Substitutions in a nanobody against a HEAT repeat protein

A helical protein surface that mixes acidic, basic, amide and hydrophobic side chains poses a problem of balance. A binder has to cover the nonpolar parts closely while compensating any polar group that it cuts off from water. The target here was a HEAT repeat domain-containing protein from Pseudomonadota, possibly a single domain of it, and the binder was a nanobody (VHH) of 116 residues.

Target sequence: MYNKFDTCISDFSHESEPGDYWYDCAILESTKILKQFDNNDWDLLLKQLNSKPVFWQKRLVECLDDLHNPYELEIILDLINTDDDDLFITCVDSLRFLNLSSLDNLKKDWLLSKIETLLGKASPPVKRILEGLIVKIN

Starting nanobody: QVQLVESGGGLVRTGGSLRLSCAASGSTKGSYTFKWYRQAPGLQREWIATIFSTGNTVYASSVEGRFTGSRENEETVYLYLNNLEPEDTAVYYCEVWEWFEGEYYWGQGTQVTVSS

This is the structural model for those sequences.
């Protein structure tokens, strides 16, 4: 199932904002494929993750919605340590709805510091996302 | 700069049990996600278990029900090998991803040999 997922989202991984067809249609097909992953598919995805382009990583995080599995948090934690602000915000948007009791204080401190550098220039919708994670971590 | 040391391997009869451990040293950067792999002679390295920083554990189908992973603390995990068969004979490795530096670390491996 991994190769099928990779093929599907690669077509939408050429730019930060892939357009309405992704958000209205293709994301649903991609998410259905993720829900069919077995543990070997998930392990392969994690192994390949850091070799993928940033926009591929962003499409993946956009597909991670309420999977109720240990892979969801692990993927977001892997990707959120990034220099790409759009990917970081995408990761924060997902992370603020997850259980963070296992997140260590060093990572929490890093996240809070990064959020503070972005708050001053964030649009109102992005600011709400960033502040949502601040409240959840504190 | 993280060093991983596997231990607990040895010779055991079919149906026996072993406890493997993996200890990370040189860094105290919170809880790691540990992965267990094994490599039998002439075969490629096989993923067998992941012990997430959350405490959740997932297994490859080849070992599910026989092997159990657990976390002792932020830097140490165990892999309990039960109902061992000769096909489980391999060198067992652990791996971590060091988040702040973006580096993978591997141990030297521990040999498990299951005799008939």
């Amino acid at each position: 199932m991994y190769n099928k997922f990779d093929t599907c989202i690669s077509d939408f991984s050429h730019e930060s904002e892939p357009g309405d067809y992704w958000y209205d249609c293709a994301i649903l097909e991609s998410t259905k494929i993720l829900k069919q992953f077995d543990n070997n598919d998930w392990d392969l995805l994690l192994k390949q993750l850091n070799s993928k382009p940033v926009f591929w990583q962003k499409r993946l995080v956009e597909c991670l919605d309420d999977l109720h599995n240990p892979y969801e948090l692990e993927i977001i934690l892997d990707l959120i340590n990034t220099d790409d602000d759009d990917l970081f915000i995408t990761c924060v948007d997902s992370l603020r709805f997850l259980n963070l009791s296992s997140l260590d204080n060093l990572k929490k401190d890093w996240l809070l510091s990064k959020i503070e550098t972005l708050l001053g220039k964030a649009s109102p919708p992005v600011k709400r996302i960033l502040e949502g994670l601040i409240v959840k971590i504190n | 700069q993280v060093q991983l040391v596997e231990s607990g391997g040895g010779l055991v009869r079919t149906g026996g049990s072993l406890r493997l451990s993996c200890a990370a040293s040189g860094s105290t950067k919170g809880s790691y996600t540990f992965k267990w792999y094994r490599q039998a002679p002439g075969l490629q390295r096989e993923w067998i278990a992941t012990i997430f920083s959350t405490g959740n554990t997932v297994y490859a189908s080849s070992v599910e029900g026989r092997f159990t992973g657990s976390r002792e603390n932020e830097e140490t995990v165990y892999l309990y090998l039960n109902n061992l068969e000769p096909e489980d004979t391999a060198v067992y490795y652990c791996e971590v991803w060091e988040w702040f530096e973006g580096e993978y670390y591997w141990g030297q491996g521990t040999q498990v040999t299951v005799s008939s």

All structures were computed, and each effect on binding was judged from a modelled interface, with nothing measured. Residues were numbered sequentially along each chain, without an antibody numbering scheme. Each variant was made from the best design so far, called the baseline, and compared with it.

Change: F100M, in CDR3. Predicted effect on the binder's hold on the target: looser. The substitution exchanged a flat aromatic ring for a flexible thioether chain. Neither the starting nanobody nor the variant could be placed reliably on the target, so there were no contacts to explain the loss. F100 was kept.

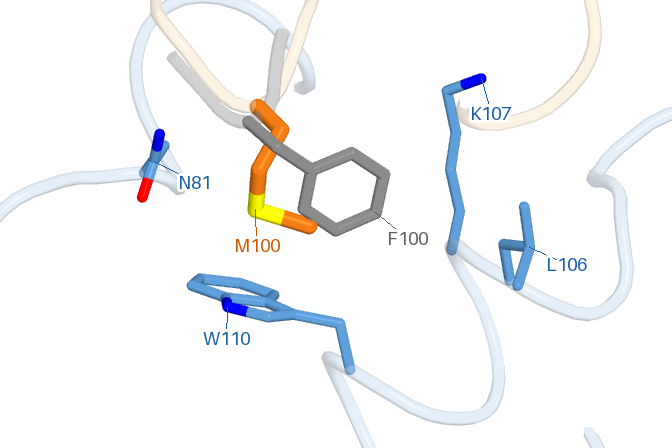
F100M, with the old side chain in gray, the new one in orange, and target residues N81, L106, K107 and W110 in blue. Throughout, dashed lines are the polar contacts of just the one model drawn; the description keeps to bonds found in a majority of the models.

S53V+Y59K, both in CDR2 of the binder, was expected to lower affinity for the target. A small hydroxyl side chain became a branched hydrophobic one, and an aromatic residue became a positively charged one. The binding geometry remained uncertain, and the loss could not be assigned to either substitution. The starting design stayed as the baseline.

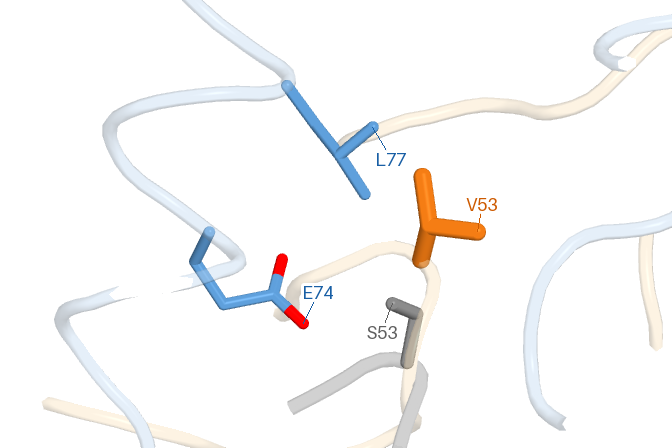
S53V in the binder, shown with target E74 and L77.

The next variant carried N56E, in CDR2. Computed verdict: strongly stabilizing for binding. The nanobody now adopted a well-defined position on the target, with E56 resting against target P70. Glutamate is a methylene longer than asparagine, which may have helped it reach the proline ring. No salt bridge appeared for the new charge, however, and this modest contact did not fully explain so large a gain. N56E was carried forward.

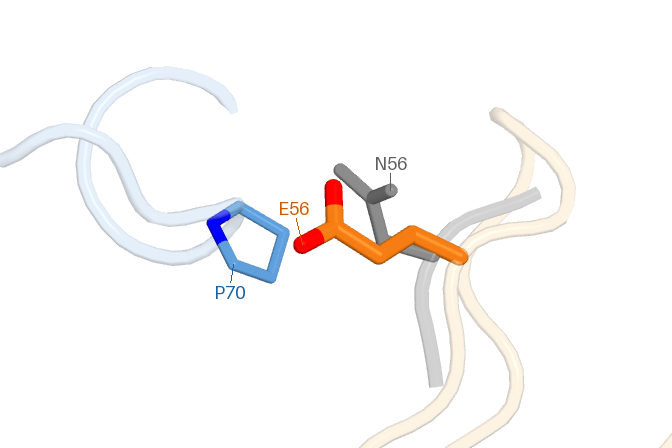
N56E in the binder, shown with target P70.

Relative to the new baseline, K29F in CDR1 did not appreciably alter the predicted association with the target. The lysine had only grazed target L106, and the phenylalanine did the same. A ring can pair well with leucine, but this position probably lay too near the edge of the interface to bury it. The baseline kept K29.

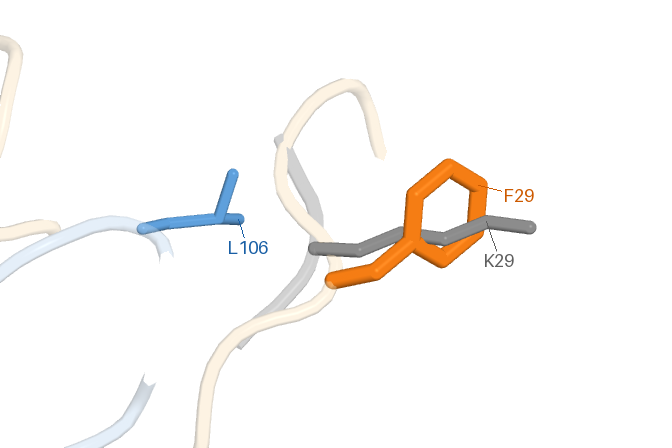
Close-up of K29F with L106 of the target.

Evaluated K35I, in CDR1. This variant was predicted to bind far more weakly than the baseline. K35 had formed a salt bridge with target D43, while also lying near the like charge of target K47. With isoleucine there, the nanobody no longer had a dependable placement. Any relief from repulsion was apparently outweighed, perhaps because a short, β-branched hydrocarbon offered neither the reach nor the polar tip suited to this charged patch. The substitution was dropped.

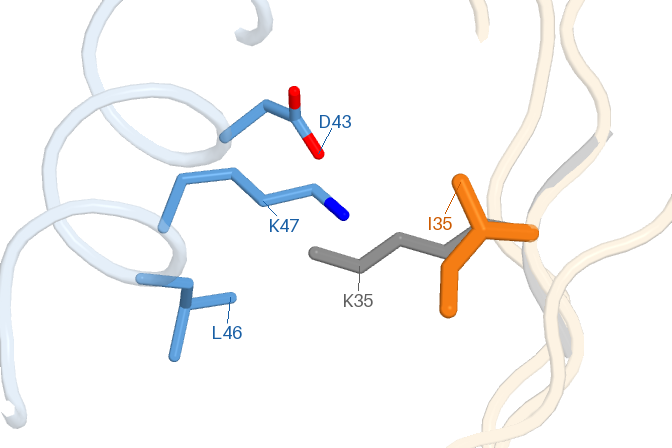
K35I laid onto the earlier design's pose, with target D43, L46 and K47.

Change: K29F+W99F, in CDR1 and CDR3. Modelled effect on the hold on the target: neither clearly tighter nor looser. Position 29 again only brushed target L106. W99 had donated a hydrogen bond to the backbone of target L77 and lain against target N81, K107 and W110. F99 lost that bond, but kept the packing, extended it to target L77 and I80, and preserved its own backbone hydrogen bond to N81.

Elsewhere, the backbones of binder S31 and F100 gained hydrogen bonds to target D104 and N81, respectively, while binder V58 lost contact with target Y71. The gains and losses may have roughly cancelled, and the baseline did not change.

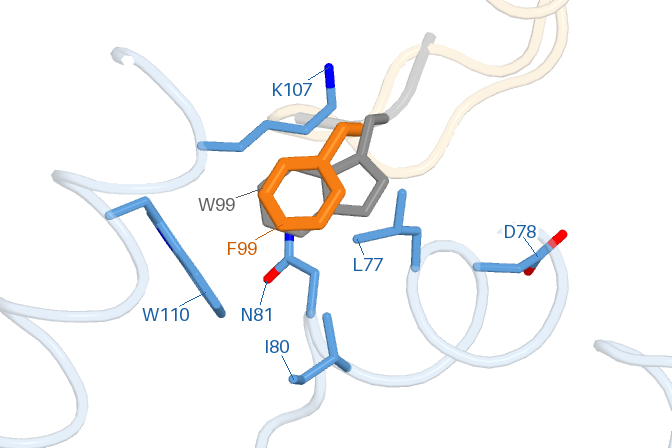
W99F among target residues L77, D78, I80, N81, K107 and W110.

T50L in CDR2 was expected to lower affinity sharply. T50 had made only glancing contact with target D43, yet the leucine variant had no well-defined binding mode. So slight a contact could hardly explain the result. One possibility was that a larger, wholly nonpolar side chain crowded its neighbours or sat poorly beside the aspartate. T50 was retained.

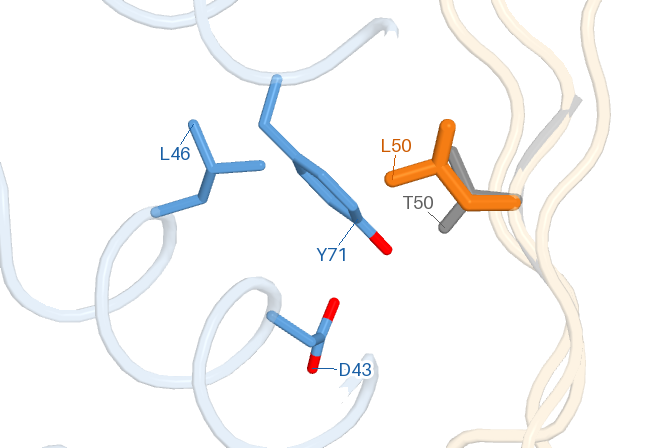
T50L superimposed on the earlier design's pose, with target D43, L46 and Y71.

For Y104E, in CDR3, the computed verdict was about neutral for binding. Y104 had skimmed target L46 and K47, whereas E104 made no lasting contact with the target. Although glutamate could in principle pair with that lysine, no steady salt bridge formed, and the light contact that was lost seemed to matter little in this design. The baseline kept Y104.

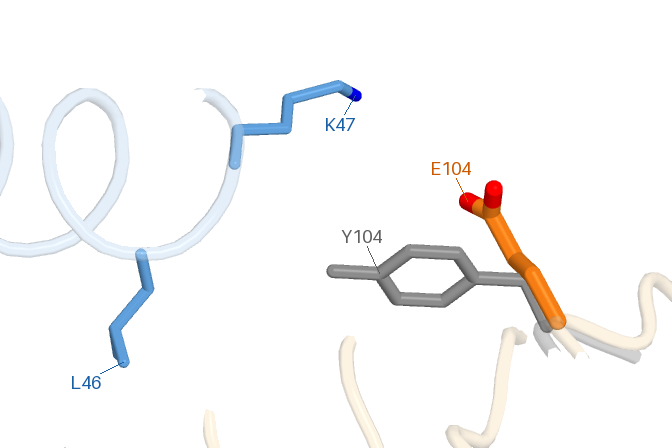
Y104E in the binder, shown with target L46 and K47.

Relative to the baseline, T54D in CDR2 weakened the predicted association. T54 had sat against target S102, which D54 scarcely reached. Binder S31 gained a backbone hydrogen bond to target D104, but binder F100 lost its packing against target K107. Aspartate lacks the methyl group of threonine and is costlier to remove from water, so it may have been a poorer fit for a close, uncharged contact. T54 stayed.

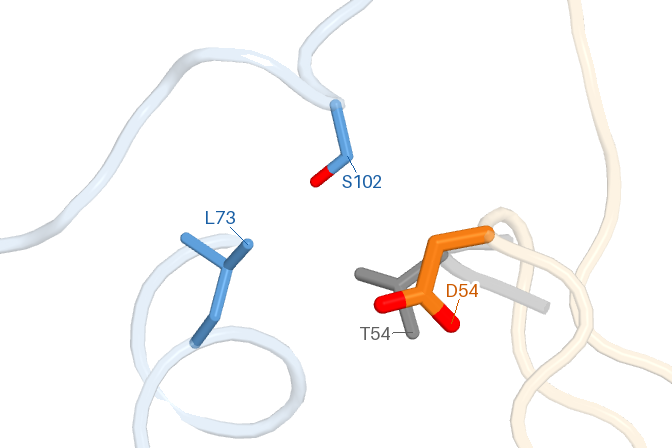
Close-up of T54D with L73 and S102 of the target.

Evaluated F52D, also in CDR2. Its predicted binding was far weaker than that of the baseline. The F52 ring had lain across target P70, Y71 and E74, and without it the nanobody could not be positioned with any certainty. Aspartate removed a broad nonpolar surface and would have brought a negative charge near target E74, either of which could have driven the loss. The variant was set aside.

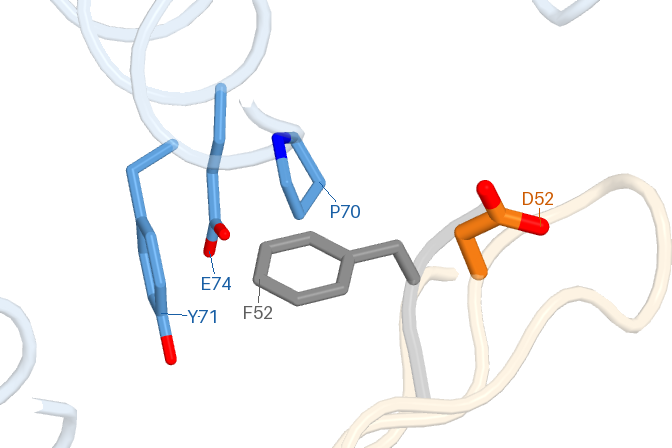
F52D in the binder, shown with target P70, Y71 and E74.

Change: E56G, in CDR2. Predicted effect on the binder's hold: looser. Glycine gave up the packing against target P70 and found no persistent partner, and a new contact between binder T54 and target L73 did not make up the difference. Glutamate had now outperformed both asparagine and glycine, which suggested that its length, its charge or both were useful here. E56 remained in the baseline.

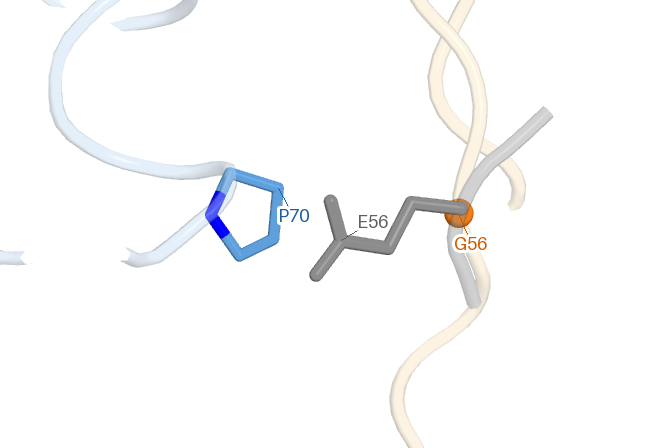
Close-up of E56G with P70 of the target.

F100I in CDR3 was expected to reduce affinity for the target. Like the phenylalanine, I100 lay against target L106, K107 and W110, and it added a backbone hydrogen bond to target N81. The neighbouring binder residue W99 gained packing against target L77 and I80 and lost it against N81. These contacts did not by themselves account for the decline. Since methionine had also fared worse here, a flat aromatic ring probably suited the position better than hydrophobic bulk alone. F100 was kept.

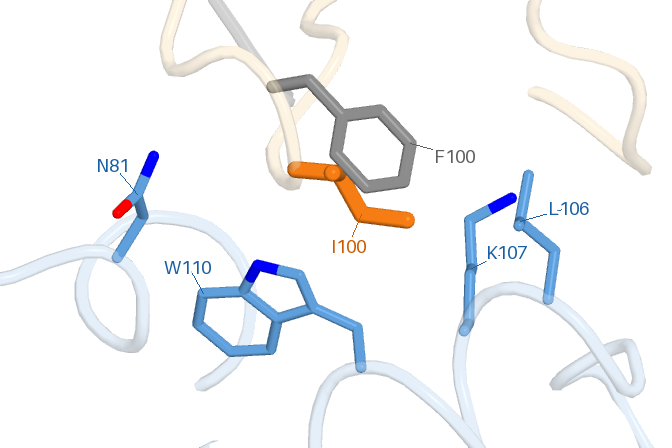
F100I among target residues N81, L106, K107 and W110.

The next variant combined E56S+F100G, in CDR2 and CDR3. Computed verdict: strongly destabilizing for binding. It shortened the side chain that had met target P70 and removed the ring that had covered target L106, K107 and W110, and no reliable complex emerged. Glycine may also have made CDR3 more flexible. Both positions had already been sensitive to substitution, and their shares in this loss could not be separated. Neither change was adopted.

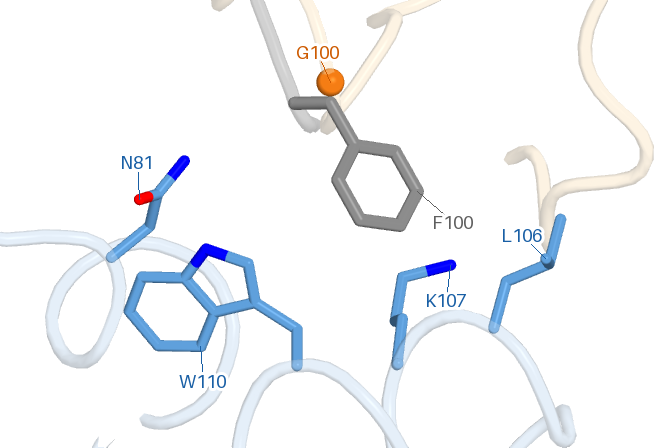
F100G laid onto the earlier design's pose, with target N81, L106, K107 and W110.

Relative to the baseline, K35Y in CDR1 strengthened the modelled association. The salt bridge to target D43 was lost, but so was the close approach of like charges at target K47, and Y35 packed against that lysine instead. In addition, binder W47 gained a hydrogen bond to target D43, and binder Y104 settled against target K47.

The salt bridge was therefore dispensable, although the isoleucine variant had shown that simply removing the charge was not enough. Tyrosine may have succeeded because it is long, offers a ring face to the lysine chain, and ends in a hydroxyl compatible with polar surroundings. K35Y joined N56E in the baseline.

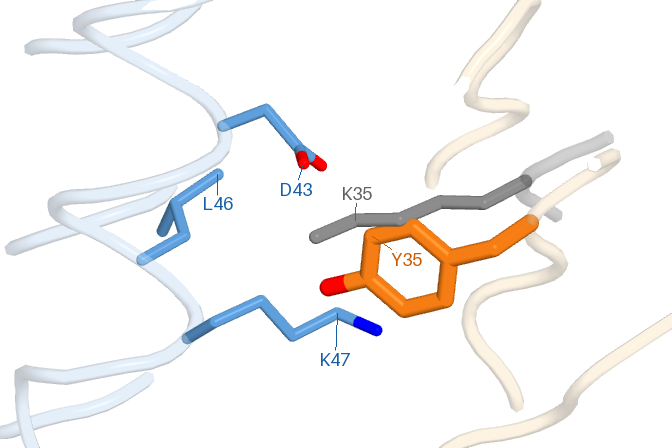
K35Y in the binder, shown with target D43, L46 and K47.

Evaluated V58I, in CDR2. This binder was predicted to bind more weakly than the baseline. Both valine and isoleucine rested against target Y71, but in the variant binder F52 lost its own contact with that tyrosine. The extra carbon may have disturbed a snug arrangement in which the two binder residues shared the target ring. V58 was retained.

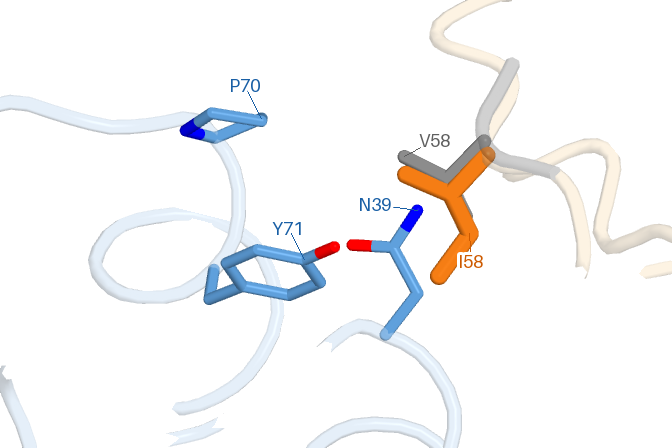
Close-up of V58I with N39, P70 and Y71 of the target.

Change: W99F+G102K, both in CDR3. Predicted effect on the hold on the target: tighter. As before, F99 gave up the hydrogen bond to the backbone of target L77, packed more broadly across target L77, I80, N81, K107 and W110, and kept its backbone bond to N81. G102 had had no consistent partner, whereas K102 lay against target N81 and hydrogen bonded to its backbone.

The earlier neutral result for K29F+W99F made the new lysine contacts a plausible source of the gain. However, the baseline had since changed and G102K was never tried alone, so the credit belonged to the pair. Both substitutions were carried forward.

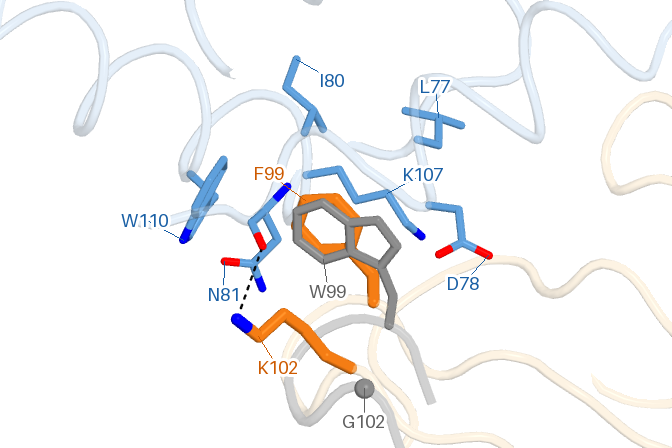
W99F+G102K among target residues L77, D78, I80, N81, K107 and W110.

K29F+S53F, in CDR1 and CDR2, was expected to raise affinity for the target. Position 29 still made only marginal contact with target L106. S53 had just grazed target S102, but F53 packed against it and against target L73 and L77, giving those leucines a nonpolar partner. Because K29F alone had been neutral on an earlier baseline, S53F seemed the likelier contributor, though it was not tested separately. The earlier loss with S53V+Y59K did not contradict this reading, since valine is much smaller and had come with another change. Both substitutions were kept.

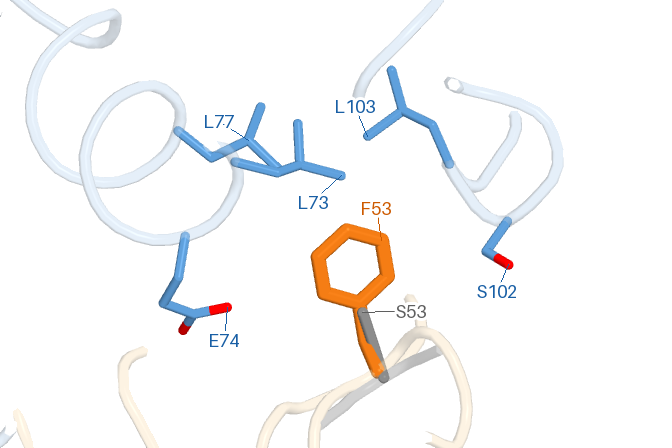
S53F in the binder, shown with target L73, E74, L77, S102 and L103.

The best design overall was K29F+K35Y+S53F+N56E+W99F+G102K. It was predicted to bind far better than the starting nanobody, and its interface was modelled with confidence.

Final nanobody: QVQLVESGGGLVRTGGSLRLSCAASGSTFGSYTFYWYRQAPGLQREWIATIFFTGETVYASSVEGRFTGSRENEETVYLYLNNLEPEDTAVYYCEVWEFFEKEYYWGQGTQVTVSS

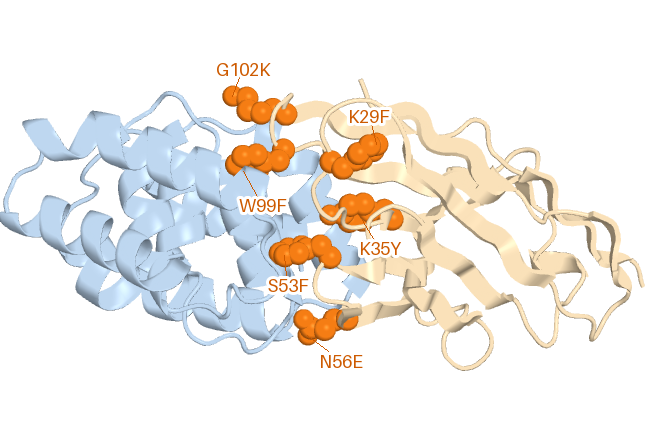
The whole final complex, with the target in pale blue, the binder in pale orange, and the side chains that differ from the start as orange spheres.

Taken together, the predictions favored aromatic side chains laid across the target's helices, with polar contacts around them. In CDR2, F52 covered target P70, Y71 and E74, and F53 reached target L73 and L77. They were supported by threonine at 54 against target S102, glutamate at 56 against target P70, and a compact valine at 58 against target N39 and Y71. In CDR3, phenylalanine was preferred at 100, facing target L106, K107 and W110. Position 99 accepted either tryptophan or phenylalanine, and the combination of F99 with K102, which bonded to the backbone of target N81, was favored.

Near the charged patch of target D43 and K47, the predictions preferred tyrosine at binder position 35. In the final model it lay against target L46 and hydrogen bonded to target E74. Binder Y37 hydrogen bonded to target D43 and K47, binder E95 formed a salt bridge with K47, and binder W47 and W97 added further packing, although these positions were never varied.

The predictions argued against replacing the rings at binder positions 52 and 100 with the nonaromatic residues tried, and against aspartate at 54, glycine at 56, isoleucine at 35, and larger aliphatic side chains at 50 or 58. The lightly engaged positions 29 and 104 made little difference when changed alone, but position 50 showed that a faint contact did not always mean room for substitution.